# Mutating a minibinder against PilH

The target is the protein PilH from Planktothrix.

Target sequence: MSTSWSNFNSLPSTTILVVDDSPDILFLVEAILQGAGYHVKCAENGYIALDQVKDSPPDLVIVDVMMPGLSGYDVIQRICQNSELPFIPILVMTACSFFEVKQESKGEANGVIYKPIDIDELLNQVNMMLKIKQKKTEHQRCSTFREKSA

Starting minibinder: QSLAETFDELKRTLKERVPGNKRVMEIYIDMKVDYILWMEEVEKGPESERHERELEREERRIMRALKEFRPILEEAVAEYEASGGKPNNNN

All structures and binding outcomes here are a model's predictions, and none is measured in an assay.

## The face of helix 2

Candidate 1 changes binder Ile29 to Met and Leu37 to Gln. As long as both are included, the binder is predicted to fall far below the incumbent, the best design so far and here the starting one. Ile29 rests against target Asn124, Met128 and Lys131, and Leu37 against target Lys135 and Lys136. The mutant cannot be placed reliably, perhaps because flexible methionine and polar glutamine fit less snugly.

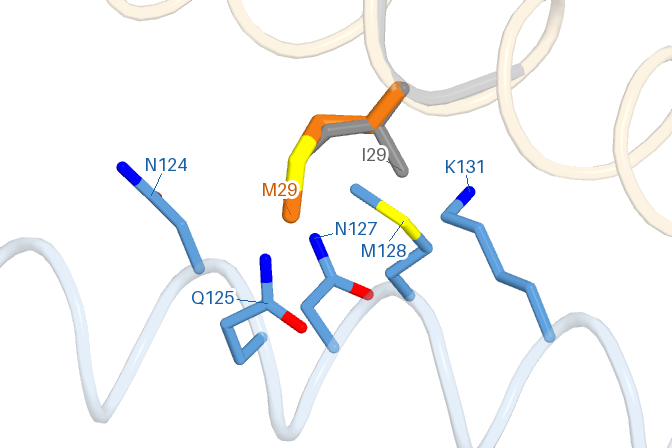
Ile29 to Met near target Asn124, Met128 and Lys131, with the old side chain gray, the new one orange and target residues blue. Dashes in these pictures mark polar contacts in a single prediction; only those that persist from model to model count as bonds in the text.

If candidate 2's Val33 to Ile and Ile36 to Leu are introduced, predicted binding weakens sharply. Both original residues touch target Met128 and Ile132, and Val33 also meets target Lys131 and Lys135. No dependable pose emerges although both replacements are hydrophobic, suggesting that shape matters here.

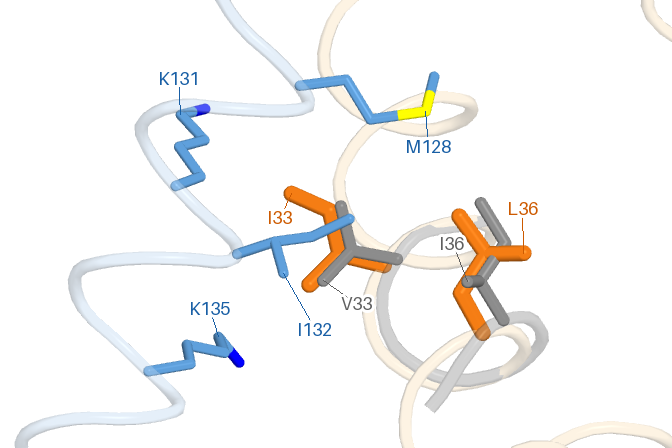
Val33 to Ile and Ile36 to Leu beside target Met128, Lys131, Ile132 and Lys135.

With Asp30 to Tyr and Glu43 to Asp, candidate 3, modelled binding goes far down. Asp30 forms a salt bridge with target Lys131, while Glu43 only grazes target Lys102. The new contacts are uncertain, but neutral tyrosine cannot supply that charge pairing.

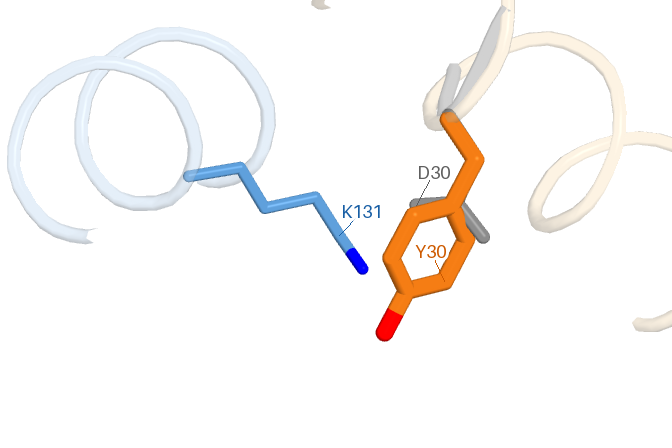
Asp30 to Tyr beside target Lys131.

Candidate 4's mutations, Glu26 to Lys and Ile36 to Val, severely compromise predicted affinity. Glu26 hydrogen-bonds to target Asn127 and pairs with target Lys131, which a lysine would likely repel. Valine also has less reach toward target Met128 and Ile132. Without a trustworthy pose, both explanations remain inferences.

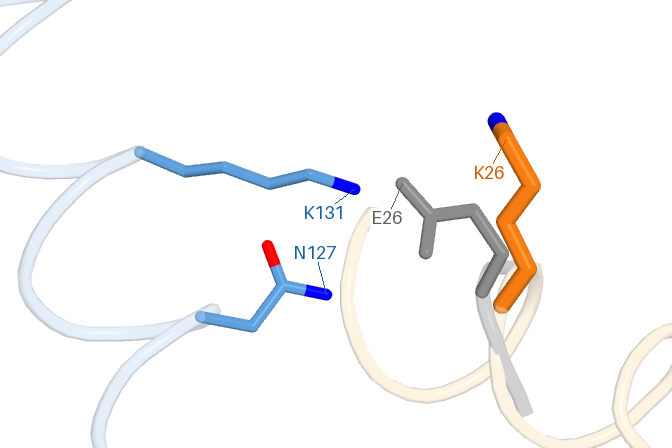
Glu26 to Lys beside target Asn127 and Lys131.

As long as it carries Val33 to Asp and Asp34 to Gln, candidate 5 is expected to trail the incumbent badly. Its placement is unresolved. The pair plausibly puts a charge against hydrophobic target Met128 and Ile132 while giving up Asp34's salt bridge to target Lys135.

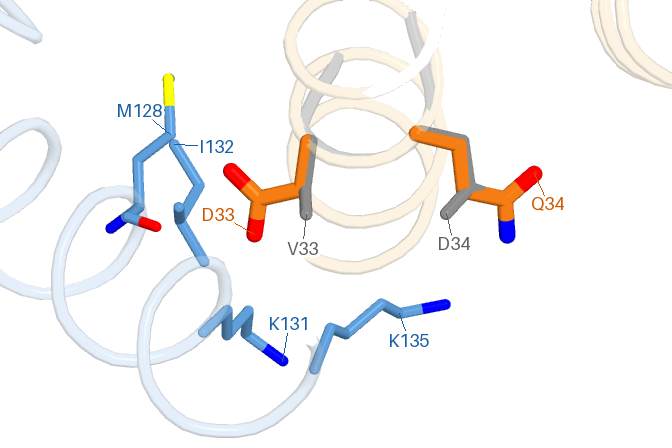
Val33 to Asp and Asp34 to Gln near target Met128, Lys131, Ile132 and Lys135.

If Lys32 to Trp and Ile36 to Met are introduced, as in candidate 6, computed binding weakens greatly. Both original side chains lie against target Met128, with Ile36 also reaching target Ile132. The model finds no convincing arrangement, possibly because a bulky ring and a longer chain crowd this patch.

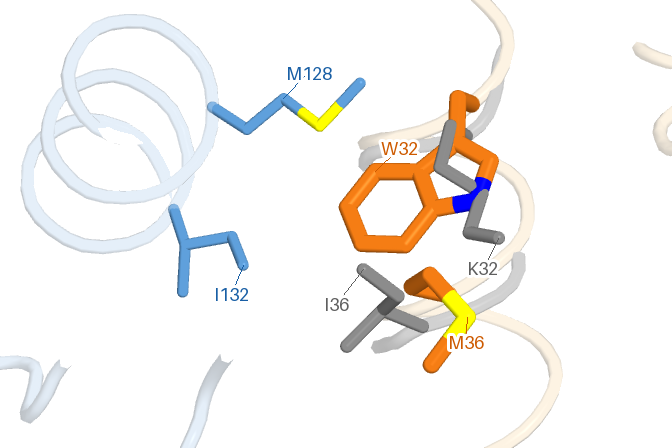
Lys32 to Trp and Ile36 to Met beside target Met128 and Ile132.

With candidate 7's Ile29 to Met and Glu43 to Ile, predicted binding goes down. Met29 keeps target Asn124 and Met128 but trades Lys131 for Asn127, and binder Glu26 loses its hydrogen bond to that same Asn127. Ile43 gives up the faint contact with target Lys102. The drop is milder than candidate 1's, hinting that Gln37 adds to the loss there, though Met29 is never tested alone.

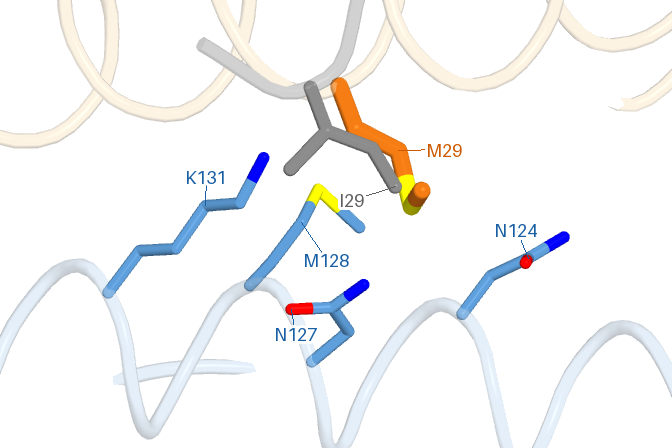
Ile29 to Met among target Asn124, Asn127, Met128 and Lys131.

The Asp30 to Gln and Leu37 to Trp mutations of candidate 8 cut predicted affinity steeply. No reliable complex results. Glutamine lacks the charge that pairs with target Lys131, and tryptophan may be too large for leucine's place along target Lys135 and Lys136.

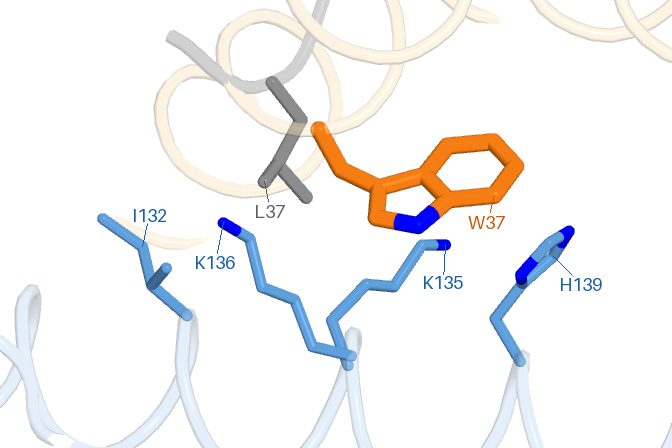
Leu37 to Trp near target Ile132, Lys135, Lys136 and His139.

## Helix 1 and the flanks of helix 2

As long as Lys11 to Tyr and Glu26 to Asp are included, candidate 9 is predicted to outbind the incumbent. On helix 1, Lys11's salt bridge to target Glu121 gives way to a tyrosine that leans on Glu121 and hydrogen-bonds to both it and target Asn124. The shorter Asp26 only skims target Asn127 and Lys131, where Glu26 forms bonds. Tyrosine's added contacts may outweigh that loss, but neither mutation is isolated. Both carry forward in the new incumbent.

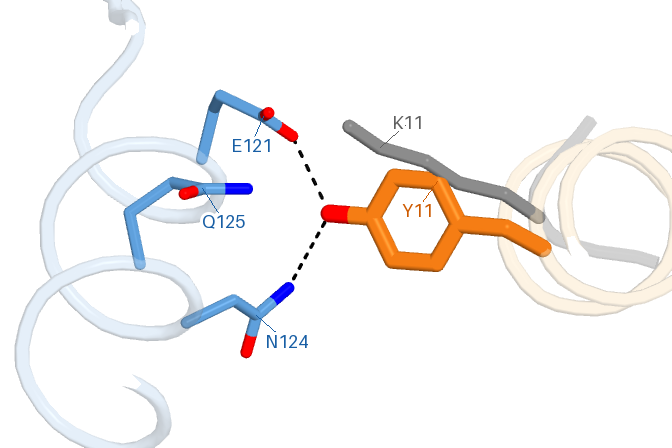
Lys11 to Tyr beside target Glu121, Asn124 and Gln125.

If candidate 10's Ile36 to Val and Glu40 to Gln are added, modelled binding weakens markedly. In the incumbent, Glu40 hydrogen-bonds to target Asn110 and forms a salt bridge with target Lys136. Gln40 hardly reaches either, while Val36 loses target Met128 and just brushes Ile132. Losing both charge and bulk probably loosens this stretch of helix 2.

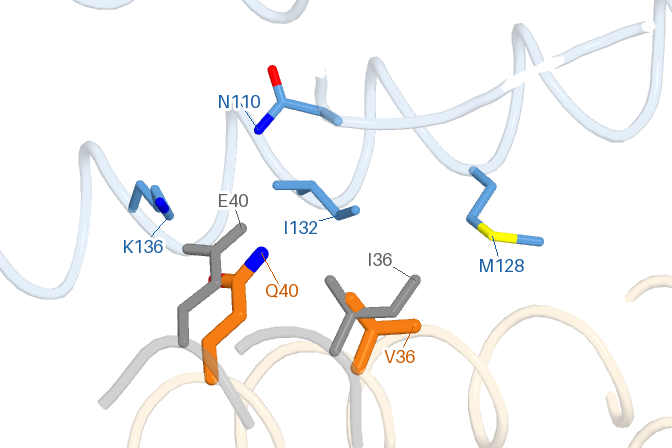
Glu40 to Gln and Ile36 to Val near target Asn110, Met128, Ile132 and Lys136.

With Asp26 to Thr and Glu40 to Arg, candidate 11, predicted binding plunges. The pose is uncertain, but arginine would bring a like charge toward target Lys136, and threonine removes an acid near target Lys131.

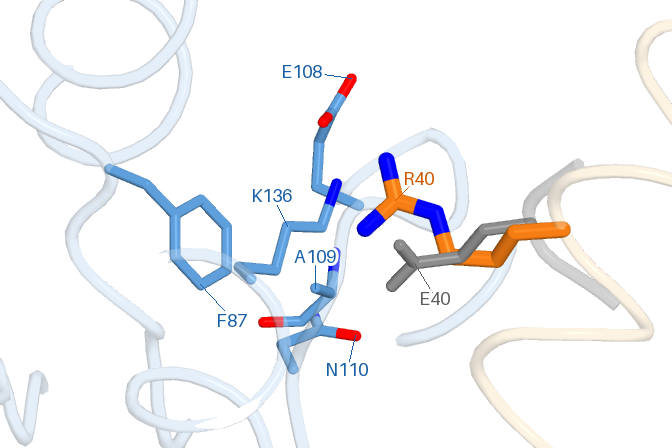
Glu40 to Arg near target Glu108, Asn110 and Lys136.

Candidate 12's mutations, Asp26 to Ser and Leu37 to Lys, heavily compromise computed affinity. The model cannot settle on a placement. Lysine may be repelled by leucine's neighbours, target Lys135 and Lys136, while serine offers no charge to target Lys131.

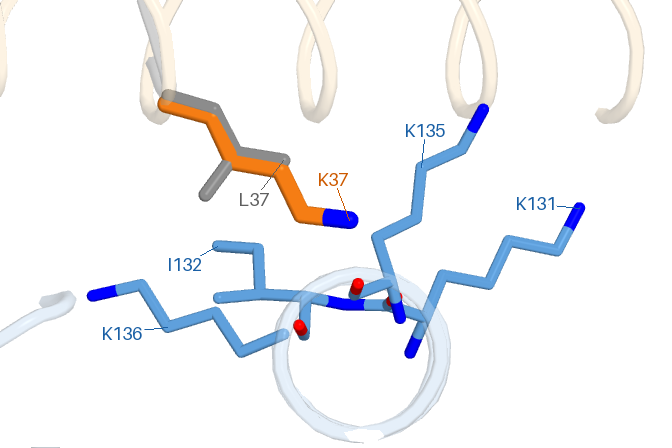
Leu37 to Lys near target Lys131, Ile132, Lys135 and Lys136.

As long as it has Lys32 to Tyr and Glu40 to Tyr, candidate 13 is expected to underperform the incumbent by a wide margin. Rings replace the flexible chain against target Met128 and the acid paired with target Lys136. Their contacts are unresolved, so crowding and lost charge are only possible causes.

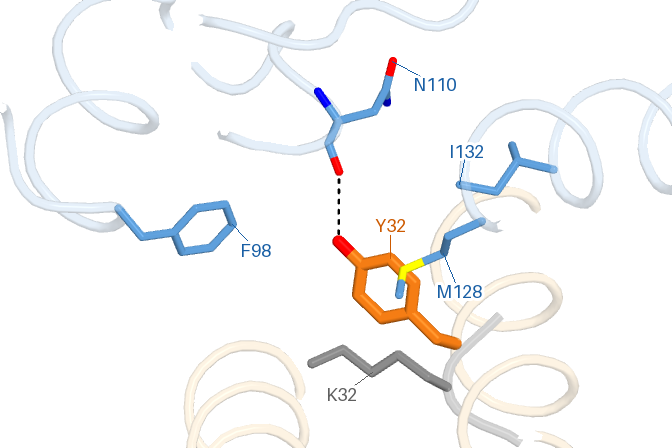
Lys32 to Tyr near target Phe98, Asn110, Met128 and Ile132.

If Tyr11 to Ser and Ile29 to His are introduced, giving candidate 14, predicted binding weakens drastically. No credible pose is found. Serine is probably too short to replace tyrosine against target Glu121 and Asn124, and polar histidine may sit poorly in Ile29's place among target Asn124, Asn127 and Met128.

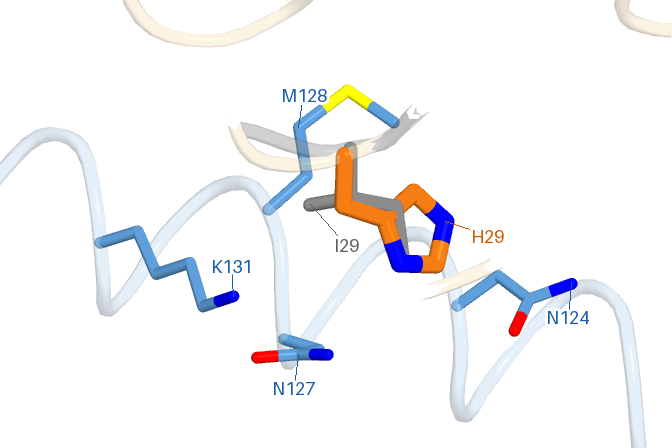
Ile29 to His among target Asn124, Asn127, Met128 and Lys131.

With candidate 15's Glu40 to Gln and Arg57 to Leu, computed binding falls a long way. The binder shifts, and Gln40 loses target Asn110 and holds target Lys136 by a hydrogen bond in place of the salt bridge. Position 57, on helix 3, has no lasting target contact before or after. As in candidate 10, the lost acid is a plausible cause, though Leu57 could affect the fold.

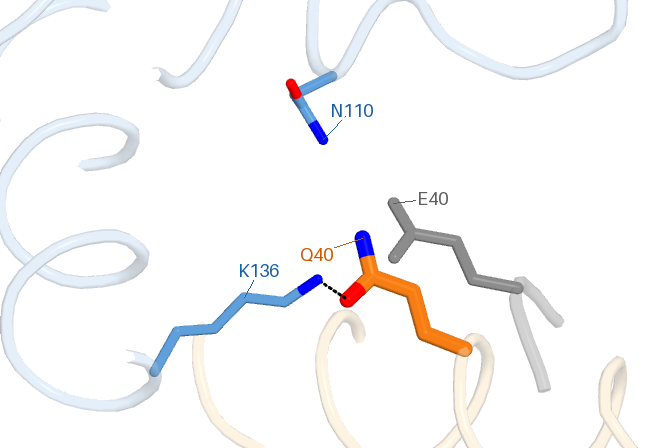
Glu40 to Gln beside target Asn110 and Lys136.

## Charged contacts along helices 1 and 2

The Lys15 to Arg and Asn89 to Pro mutations of candidate 16 boost predicted affinity. On helix 1, Lys15 pairs with target Glu121, whereas Arg15 bridges target Asp118 as well. Position 89, in a loop, makes no stable target contact in either form. Arginine's broad charged group may explain the gain, although proline's share is untested. Both mutations join the incumbent.

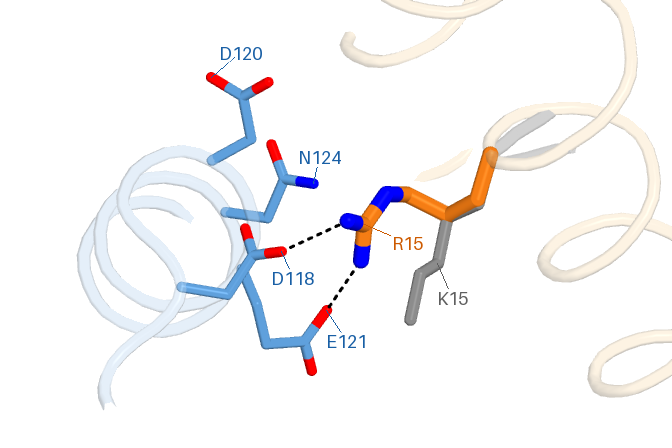
Lys15 to Arg near target Asp118, Asp120, Glu121 and Asn124.

As long as Arg15 to Asn and Leu37 to Tyr are included, candidate 17 is predicted to lag far behind the incumbent. Asn15 loses the bridges to target Asp118 and Glu121, while Tyr37 keeps target Lys135 and Lys136 and adds His139. The binder moves, breaking Tyr11's hydrogen bond to target Asn124 and Ile29's contact with target Asn127. The ring's extra contact apparently cannot offset these losses.

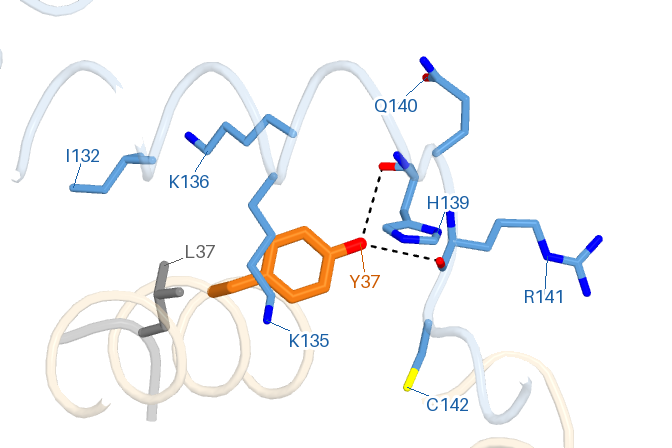
Leu37 to Tyr near target Lys135, Lys136 and His139.

If candidate 18's Asp26 to Glu and Asp30 to Arg are introduced, modelled binding weakens. In the current incumbent, Asp26 hydrogen-bonds to target Asn127 and pairs with target Lys131, and Glu26 does the same. Arg30, however, scarcely meets that lysine, so the loss of Asp30's salt bridge is the likelier cause, though it is not isolated.

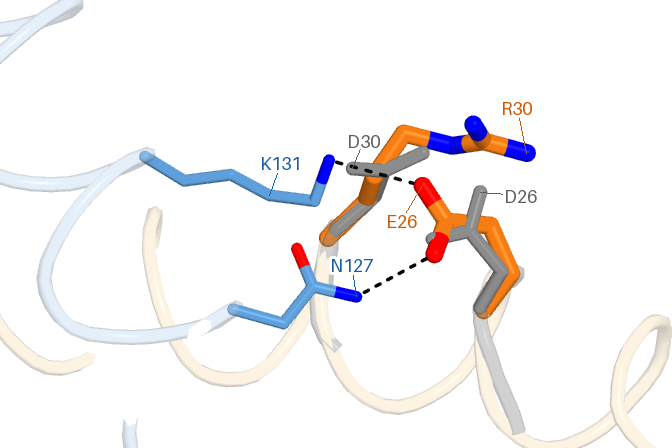
Asp26 to Glu and Asp30 to Arg beside target Asn127 and Lys131.

## The whole interface

The best design is candidate 16, carrying Lys11 to Tyr, Lys15 to Arg, Glu26 to Asp and Asn89 to Pro. It is predicted to bind far better than the start, with a confidently modelled interface.

Final minibinder: QSLAETFDELYRTLRERVPGNKRVMDIYIDMKVDYILWMEEVEKGPESERHERELEREERRIMRALKEFRPILEEAVAEYEASGGKPNPNN

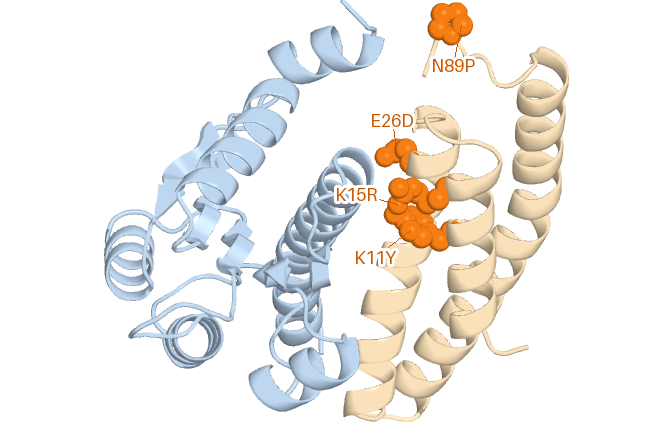
The final complex, with the target pale blue, the binder pale orange and side chains that differ from the start as orange spheres.

The predictions favor a binder that follows the target's chemistry from an acidic patch, across a hydrophobic centre, to a run of lysines. On helix 1, they favor an aromatic hydrogen-bonding residue, Tyr11, at target Glu121 and Asn124, and positively charged Arg15 at target Asp118 and Glu121.

On helix 2, they favor branched hydrophobic side chains: Ile29, Val33 and Ile36 over target Met128 and Ile132, and Leu37 along target Lys135 and Lys136. Binder Met25 and Lys32 add flexible contacts with target Asn124 and Met128, respectively. Acids border this strip, with Asp26 and Asp30 facing target Lys131, Asp34 facing target Lys135, and Glu40 facing target Lys136.

Because the mutations come in pairs, single-position preferences remain inferences. The predictions argue against neutralizing or reversing those acids, shortening Tyr11 or Arg15, and adding polarity or bulk to the hydrophobic strip, where even conservative changes of shape fare poorly.